# Swaps in a minibinder against a Methanobrevibacter tetratricopeptide repeat protein

The target was a tetratricopeptide repeat protein from Methanobrevibacter.

Target sequence: MTTDNHLNSFAELDCETTENHSKTAEELLNVENLDFDNTRYLAEILFKLKRYDESIKQLKRALSLSHDDELLTLIGITYFKMREYETAISIDSRNLNFYLEYISLLMIDGEVEKAKKMYNRMLLYFPLFDKSFDEIEATYQNVIIYSRHI

Starting minibinder sequence: MSEEEEKARRKKVAKELKKLLKETEEELAEVKKELSSNPNLSEEEKKELQSKINDLQVEIGVLRARIRSNE

In silico complex, binder last:
Amino acid sequence: MTTDNHLNSFAELDCETTENHSKTAEELLNVENLDFDNTRYLAEILFKLKRYDESIKQLKRALSLSHDDELLTLIGITYFKMREYETAISIDSRNLNFYLEYISLLMIDGEVEKAKKMYNRMLLYFPLFDKSFDEIEATYQNVIIYSRHI
Amino acid sequence: MSEEEEKARRKKVAKELKKLLKETEEELAEVKKELSSNPNLSEEEKKELQSKINDLQVEIGVLRARIRSNE
Repeated sequence: MTTDNHLNSFAELDCETTENHSKTAEELLNVENLDFDNTRYLAEILFKLKRYDESIKQLKRALSLSHDDELLTLIGITYFKMREYETAISIDSRNLNFYLEYISLLMIDGEVEKAKKMYNRMLLYFPLFDKSFDEIEATYQNVIIYSRHI
Repeated sequence: MSEEEEKARRKKVAKELKKLLKETEEELAEVKKELSSNPNLSEEEKKELQSKINDLQVEIGVLRARIRSNE
């Protein structure tokens, strides 16, 4: 079993299903005292509609109804889509993928010292991670070289 | 100017990187499956698979960031 099944439910929509999801979101928003499962389902629909602030509100409400560590990951993913990267990492600090993508984004922006600080923060949660900052930087440079030749 | 040409070039780069990302994600899934499902792995083989997983995770992070910067 992969842990990614719930993360796939937060995939983005095509145009054909957007109207149906908008109708469903409206119906669920009008229901008072949604239970945990429907609150989470509403958050998923709002995320697929790119209504990220509303999705986070519902994920936080779902978390108040029942603690579920997956909800923290979903909130983090939503903040990551909003480009609020450090907020995402603060919410789900054990998500290796958030660190690795953000470190790379920082290197793209020329923020090498900030990328190093984020790498060291990552190691607090992944102390046995065997790739050095230099190895990550080398991988980044290889992808840049590849991109230039496309 | 050449803004339209640059935009088209970045879109092409992002598209090609998305293909590479998909391939890399598939390889990651295969290595993870081998690590979790093969009862005959030595401890050294497990370490090698975990190191490969970590390599692939770095590549995925870099690819995702680069795709985002070209979109």

Every structure and binding effect described here came from computation, not from experiment.

## Asp55 to Ser

The first swap was Asp55 to Ser, on the binder's second helix, where the aspartate formed a salt bridge with the target's Lys131. The predicted effect was strongly negative, and the starting design was kept.

The variant could not be placed reliably on the target. Serine can form hydrogen bonds but has no charge, so the starting design may have depended on the charge pair to stay seated.

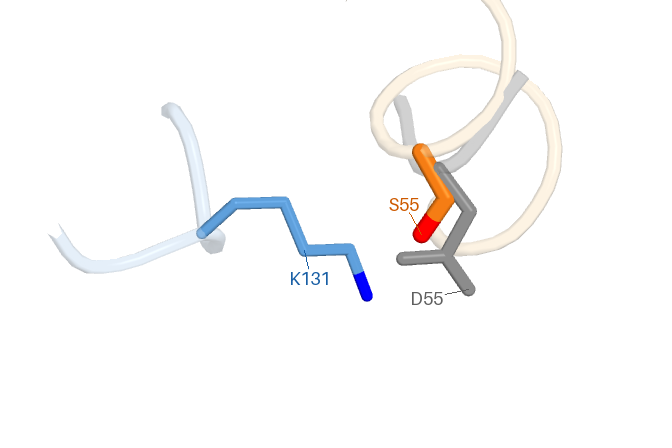
Asp55 to Ser, overlaid on the earlier design's pose, with the old side chain gray, the new one orange and the target's Lys131 blue. Only one of the repeated predictions is pictured each time, with dashes for its possible hydrogen bonds; the text goes by what most predictions agree on, which may be fewer bonds.

## Leu20 to Phe

On the binder's first helix, Leu20 rested against the target's Tyr146. Swapping it for Phe left the design about as likely to bind, by the model, and Leu stayed.

The new ring only grazed Tyr146. Neighboring aromatic rings need suitable geometry to interact well, and these apparently lacked it.

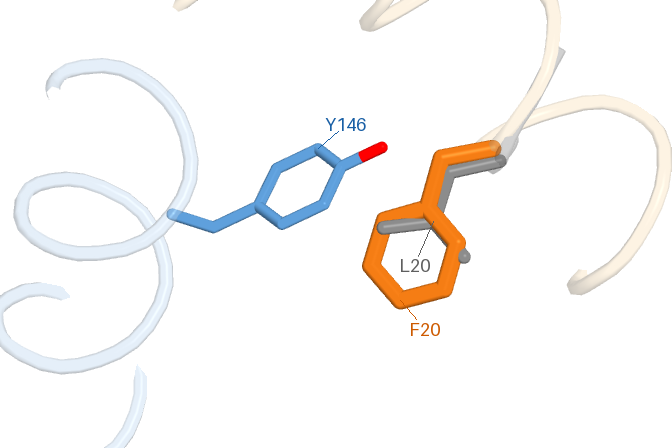
Leu20 to Phe beside the target's Tyr146.

## Asp55 to Val

Asp55 to Val replaced the binder's salt-bridge partner for target Lys131 with a branched, nonpolar residue. By the model, this variant was far less likely to bind, and it was dropped.

No dependable binding pose emerged. Valine's side chain offers lysine neither a charge nor a hydrogen bond, a plausible reason for the loss.

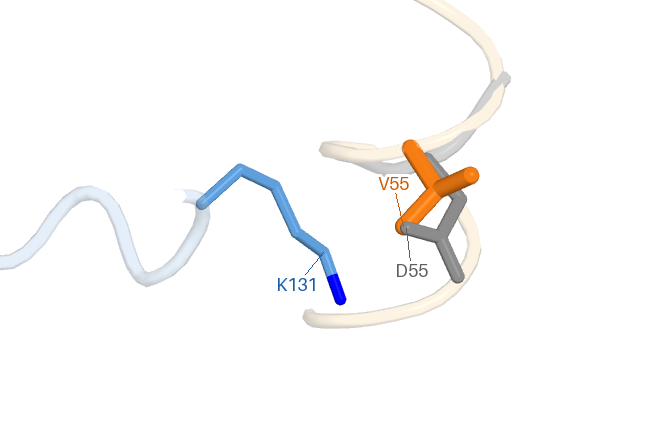
Asp55 to Val near the target's Lys131, overlaid on the earlier design's pose.

## Asp55 to Trp

The binder's Asp55, still paired with target Lys131, was next swapped for Trp. The predicted effect was large and negative, so Asp remained.

The position of this variant on the target was also uncertain. Small, branched and bulky replacements had all fared badly in the starting design, which pointed more to the missing salt bridge than to size.

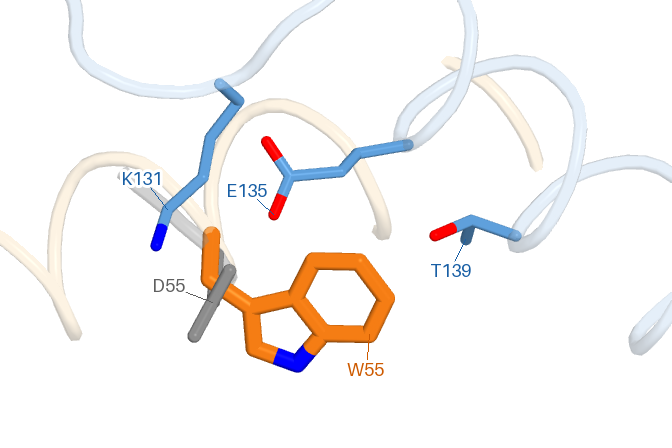
Asp55 to Trp, overlaid on the earlier design's pose, with the target's Lys131, Glu135 and Thr139.

## Ser69 to Val

Near the end of the binder's second helix, Ser69 lay against the target's Ile108. Changing it to Val had a positive predicted effect, and this variant became the best design so far.

Val69 kept the contact with Ile108, and the binder's Arg66 now also reached the target's Ile144. Isoleucine's side chain cannot hydrogen-bond with a serine hydroxyl, so valine's methyl groups were probably a better match.

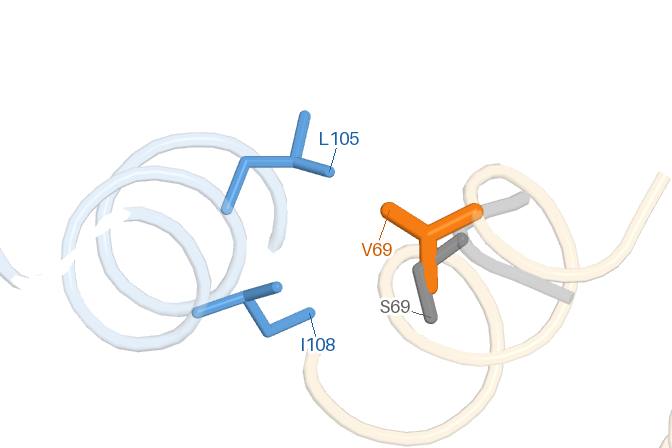
Ser69 to Val with the target's Leu105 and Ile108.

## Lys32 to Glu

With Val69 carried forward, Lys32 to Glu reversed a charge on the binder's first helix, where the lysine formed a salt bridge with the target's Asp4. The predicted effect was neutral, and the swap was set aside.

Glu32 lost the bridge and only brushed the target's Met1. This charge pair, away from the main site, seemed to contribute little.

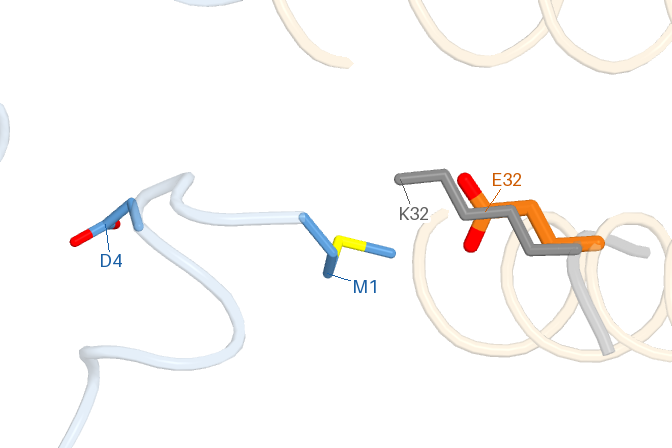
Lys32 to Glu with the target's Met1 and Asp4.

## Glu4 to Ala

Glu4, early in the binder's first helix, had no lasting contact with the target. With Ala in its place, predicted binding was essentially unchanged, so Glu stayed.

Alanine did not engage the target either. It generally favors helices, but any such benefit went unseen here.

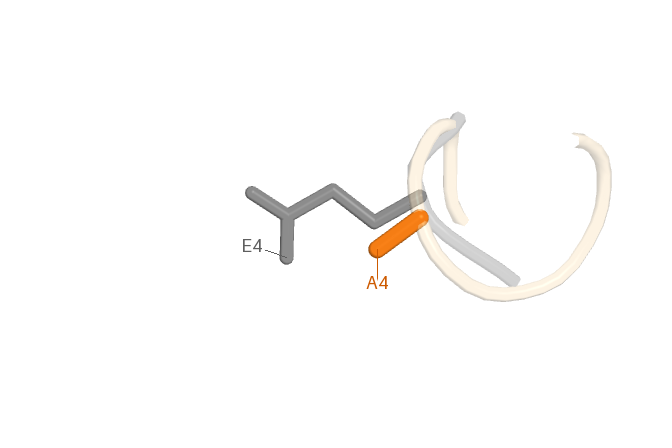
Glu4 to Ala, with no target residue close enough to draw.

## Asp55 to Ser, Glu59 to Leu and Arg66 to Val

This variant combined Asp55 to Ser, Glu59 to Leu and Arg66 to Val on the binder's second helix. Asp55 had paired with target Lys131, Glu59 had skimmed target Thr139, and Arg66 had lain across the target's Ile108, Val143 and Ile144. The combination was more likely to bind, by the model, and became the best design so far.

Ser55 hydrogen-bonded to Lys131, Leu59 settled against Thr139, and Val66 retained contact with Val143. Asp55 to Ser had been very damaging alone, so its effect evidently depended on the surrounding sequence, which now also included Val69. Better nonpolar packing may have made the salt bridge dispensable, although no single swap could be credited with the gain.

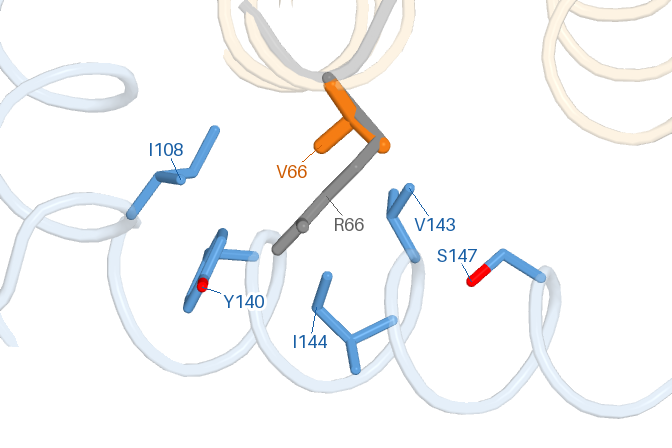
Arg66 to Val with the target's Ile108, Tyr140, Val143, Ile144 and Ser147.

## Leu17 to His

On the new design's first helix, Leu17 touched the target's Tyr146 and Ile150. Swapping it for His made no appreciable difference to predicted binding, and Leu was retained.

His17 met Tyr146 and hydrogen-bonded to the target's Ser147, but no longer reached Ile150. The binder's Leu20 also lost Tyr146, and its Val66 lost target Val143. The new bond may simply have offset the lost packing.

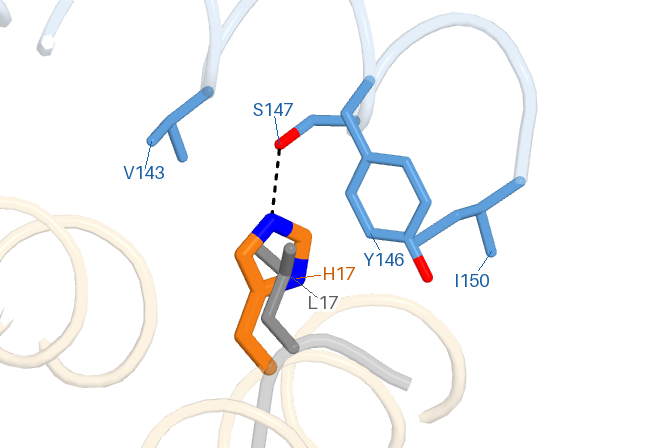
Leu17 to His with the target's Val143, Tyr146, Ser147 and Ile150.

## Lys12 to Val, Leu28 to Val and Val62 to Gln

Lys12 to Val, Leu28 to Val and Val62 to Gln were made together in the binder. Lys12 had touched target Ile150, Leu28 had no regular partner, and Val62 had sat against the target's Thr139, Tyr140 and Val143. The net predicted effect was negligible, and none was kept.

Val12 scarcely reached Ile150, and Val28 stayed unengaged. Gln62 held Thr139 and Tyr140 and hydrogen-bonded to the backbone of target Ile136. The binder's Arg9 gained hydrogen bonds to the backbone of target Ser147 and Arg148, while binder residues Leu20, Leu59 and Leu63 lost their packing. Polar gains again appeared to balance nonpolar losses.

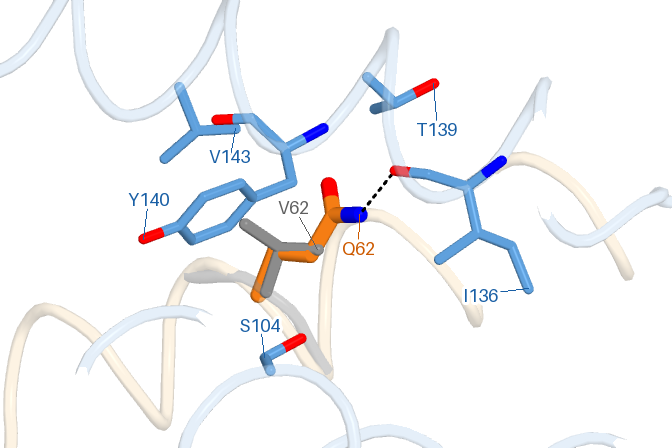
Val62 to Gln with the target's Ser104, Ile136, Thr139, Tyr140 and Val143.

## Leu20 to Ala, Lys32 to Arg and Arg64 to Lys

The next variant carried Leu20 to Ala, Lys32 to Arg and Arg64 to Lys. Leu20 had touched target Tyr146 and Arg64 target Glu101, while Lys32 had no persistent partner in this design. The model rated it about equally likely to bind, and it was not adopted.

Ala20 fell short of Tyr146, Arg32 found no lasting contact, and Lys64 stayed against Glu101. The leucine's contact at position 20 therefore looked dispensable.

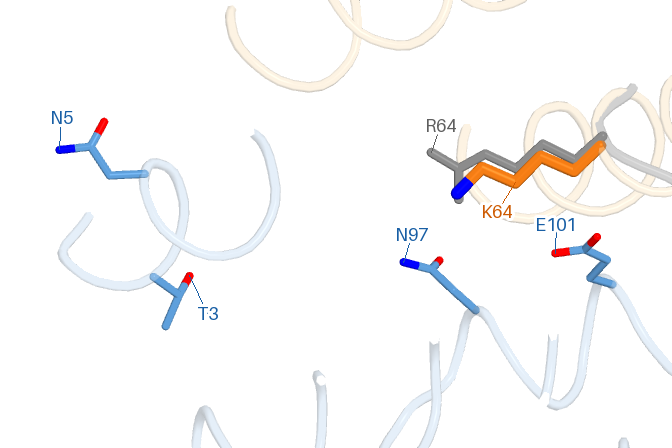
Arg64 to Lys with the target's Thr3, Asn5, Asn97 and Glu101.

## Leu17 to Met, Asn54 to Met and Gln57 to Ile

Here the binder received Leu17 to Met, Asn54 to Met and Gln57 to Ile. Leu17 had contacted target Tyr146 and Ile150, and Gln57 target Leu96. Asn54 had rested on the target's Phe129 and Lys131 and hydrogen-bonded to its Asp130. Predicted binding hardly moved, so the best design so far stood.

Met54 lay along the same loop residues without the hydrogen bond, and Ile57 reached target Leu100 as well as Leu96. Met17 kept only Tyr146, and the binder's Leu20 and Val66 lost their contacts. Extra packing in one region may have been cancelled elsewhere.

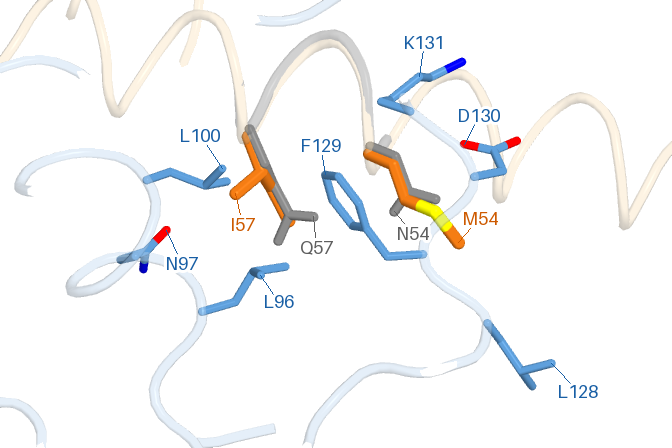
Asn54 to Met and Gln57 to Ile with target residues including Leu96, Leu100, Phe129, Asp130 and Lys131.

## Arg64 to Glu

Arg64 to Glu reversed the charge of a binder residue that leaned on the target's Glu101. The predicted effect was neutral, and Arg stayed.

Glu64 still touched Glu101, bringing like charges together. The contacts did not explain why this went unpenalized, though the arginine had not formed a salt bridge there.

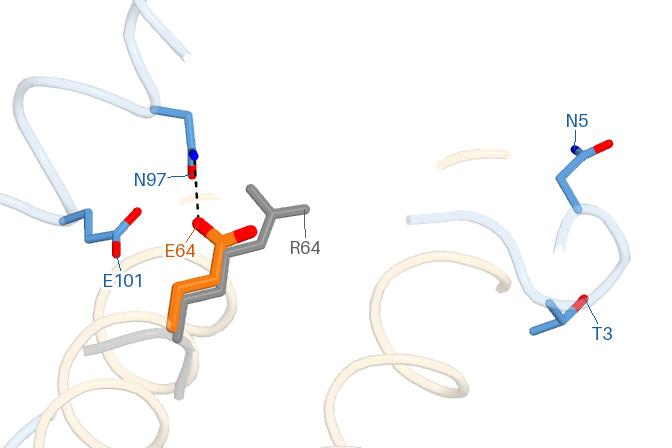
Arg64 to Glu with the target's Thr3, Asn5, Asn97 and Glu101.

## Leu28 to Ile

The binder's Leu28, a first-helix residue with no sustained hold on the target, was swapped for Ile. The variant was neither more nor less likely to bind, by the model, and was left behind.

Ile28 was equally uninvolved, so this conservative swap probably altered little that the target could sense.

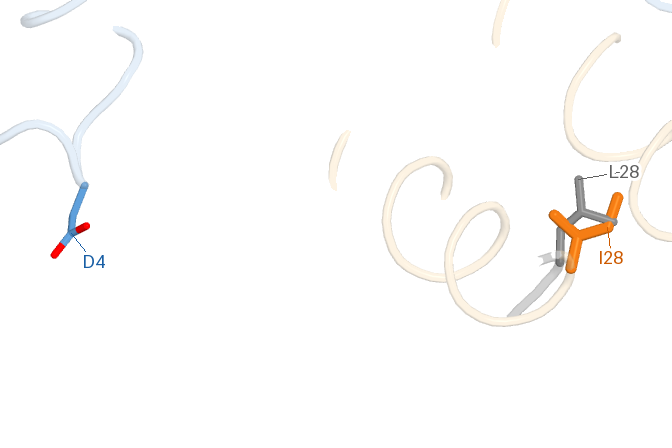
Leu28 to Ile with the target's Asp4.

## Glu25 to Asp

Glu25 to Asp shortened an acidic side chain on the binder's first helix that lacked a consistent target partner. Predicted binding stayed level, and Glu was kept.

Asp25 found no partner either, and preserving the charge presumably left little else to change.

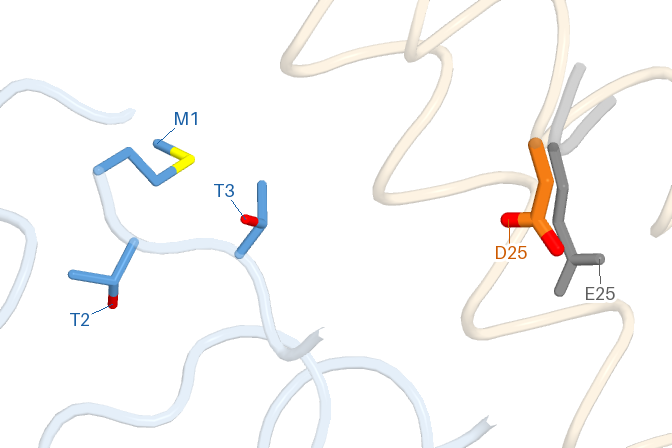
Glu25 to Asp with the target's Met1, Thr2 and Thr3.

## Glu26 to Lys, Ser55 to Asp and Leu63 to Ile

This variant joined Glu26 to Lys, Ser55 to Asp and Leu63 to Ile. In the binder, Glu26 had been outside the interface, Ser55 had hydrogen-bonded to target Lys131, and Leu63 had touched target Val143. Together the swaps had no clear predicted effect and were not carried forward.

Asp55 restored the salt bridge, Ile63 kept Val143, and Lys26 remained unengaged. Unless the other swaps masked a gain, the bridge that had seemed essential at the start now added little.

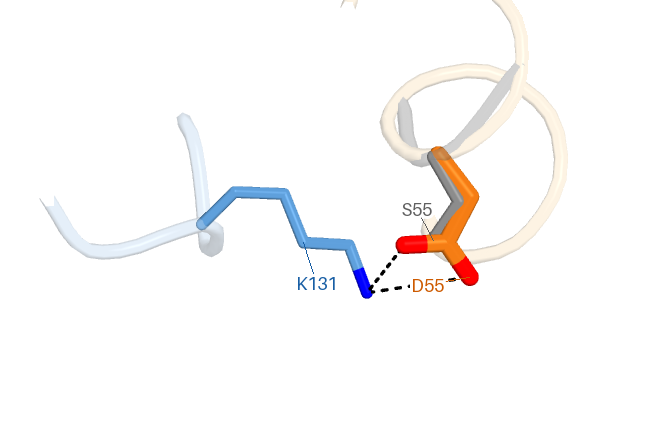
Ser55 to Asp beside the target's Lys131.

## Asn54 to Phe

The binder's Asn54, which touched target Phe129 and Lys131 and hydrogen-bonded to Asp130, was changed to Phe. By the model, binding was about as likely as before, and Asn stayed.

The ring spread across the target's Leu96, Leu128, Phe129 and Lys131, but the hydrogen bond disappeared and the binder's Leu17 lost target Ile150. This looked like another even trade.

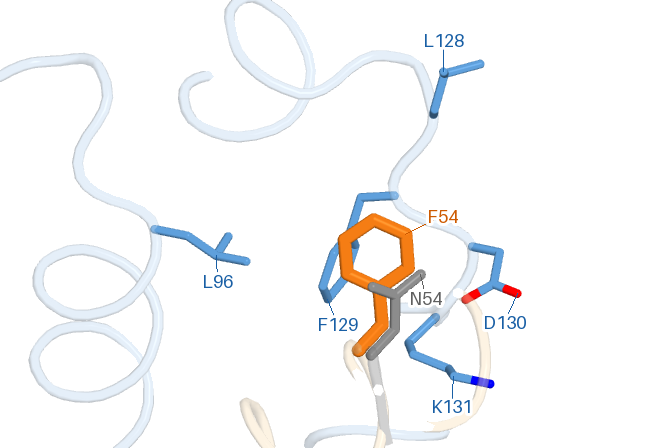
Asn54 to Phe with the target's Leu96, Leu128, Phe129, Asp130 and Lys131.

## Glu16 to Tyr, Leu20 to Val and Val58 to Tyr

Glu16 to Tyr, Leu20 to Val and Val58 to Tyr were introduced together. The binder's Glu16 had touched target Ile150, and Leu20 target Tyr146, while Val58 had nestled among the target's Leu100, Phe129, Lys131, Ile136 and Thr139. The predicted effect was strongly negative, and the variant was discarded.

Tyr16 kept Ile150 and hydrogen-bonded to Tyr146, Val20 lost contact, and the binder's Val13 gained target Ser147. Tyr58 had the same neighbors as valine, but the binder's Leu59 and Leu63 came away from target Thr139 and Val143. A bulky ring in a valine-sized pocket may have pushed the helix outward, although no variant tested that swap alone.

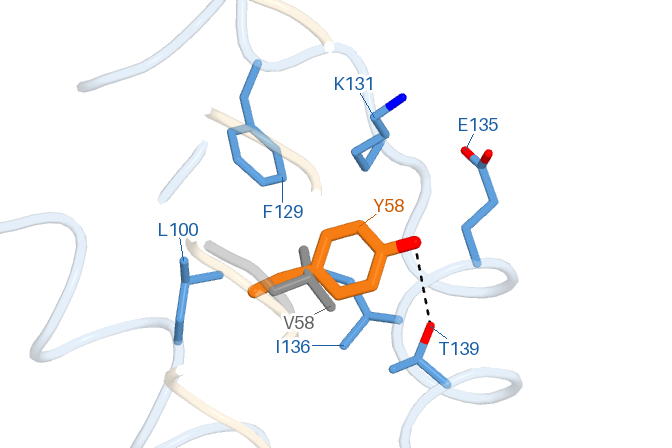
Val58 to Tyr with the target's Leu100, Phe129, Lys131, Glu135, Ile136 and Thr139.

## The final design

The best design overall carried Ser69 to Val together with Asp55 to Ser, Glu59 to Leu and Arg66 to Val. By the model, it was far more likely to bind than the starting design, and its interface was predicted with confidence.

Final sequence: MSEEEEKARRKKVAKELKKLLKETEEELAEVKKELSSNPNLSEEEKKELQSKINSLQVLIGVLRAVIRVNE

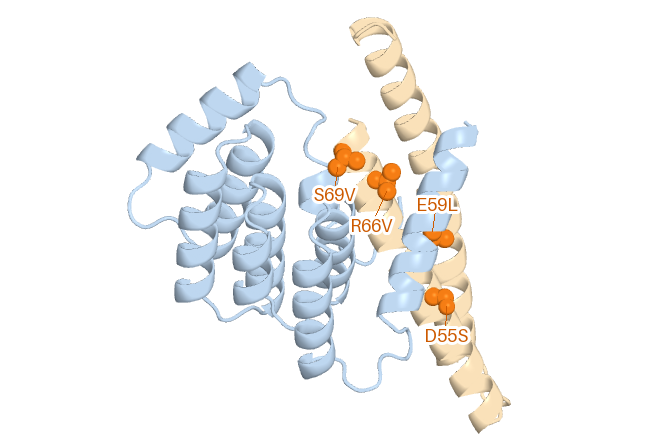
The whole final complex, with the target pale blue, the binder pale orange and the side chains that differ from the start as orange spheres.

## What the predictions favored for this target

The predictions favored a binder whose second helix presented small to medium nonpolar side chains. Val58 sat in the pocket around the target's Leu100, Phe129 and Ile136. The binder's Leu59, Val62, Leu63 and Val66 covered target Thr139, Tyr140 and Val143, while Ala65 met target Ser104 and Leu105. Valine at position 69, against target Ile108, was the only swap that improved predicted binding by itself.

Polar contacts bordered this strip. The binder's Ser51, Asn54 and Ser55 hydrogen-bonded to the target loop at Asp130 and Lys131, and its Arg68 formed a salt bridge with target Glu101, though Ser51, Ala65 and Arg68 were never varied. Position 55 favored Asp in the starting design and accepted either Ser or Asp once the helix was more nonpolar. The first helix covered the target's Tyr146 and Ile150, where binder positions 17 and 20 tolerated several side chains.

The predictions gave little reward for swaps outside the interface, for changing the charge at binder position 64, or for trading packing against hydrogen bonds. They argued against removing the charge partner of target Lys131 without stronger packing elsewhere and, less certainly, against a bulky side chain at binder position 58.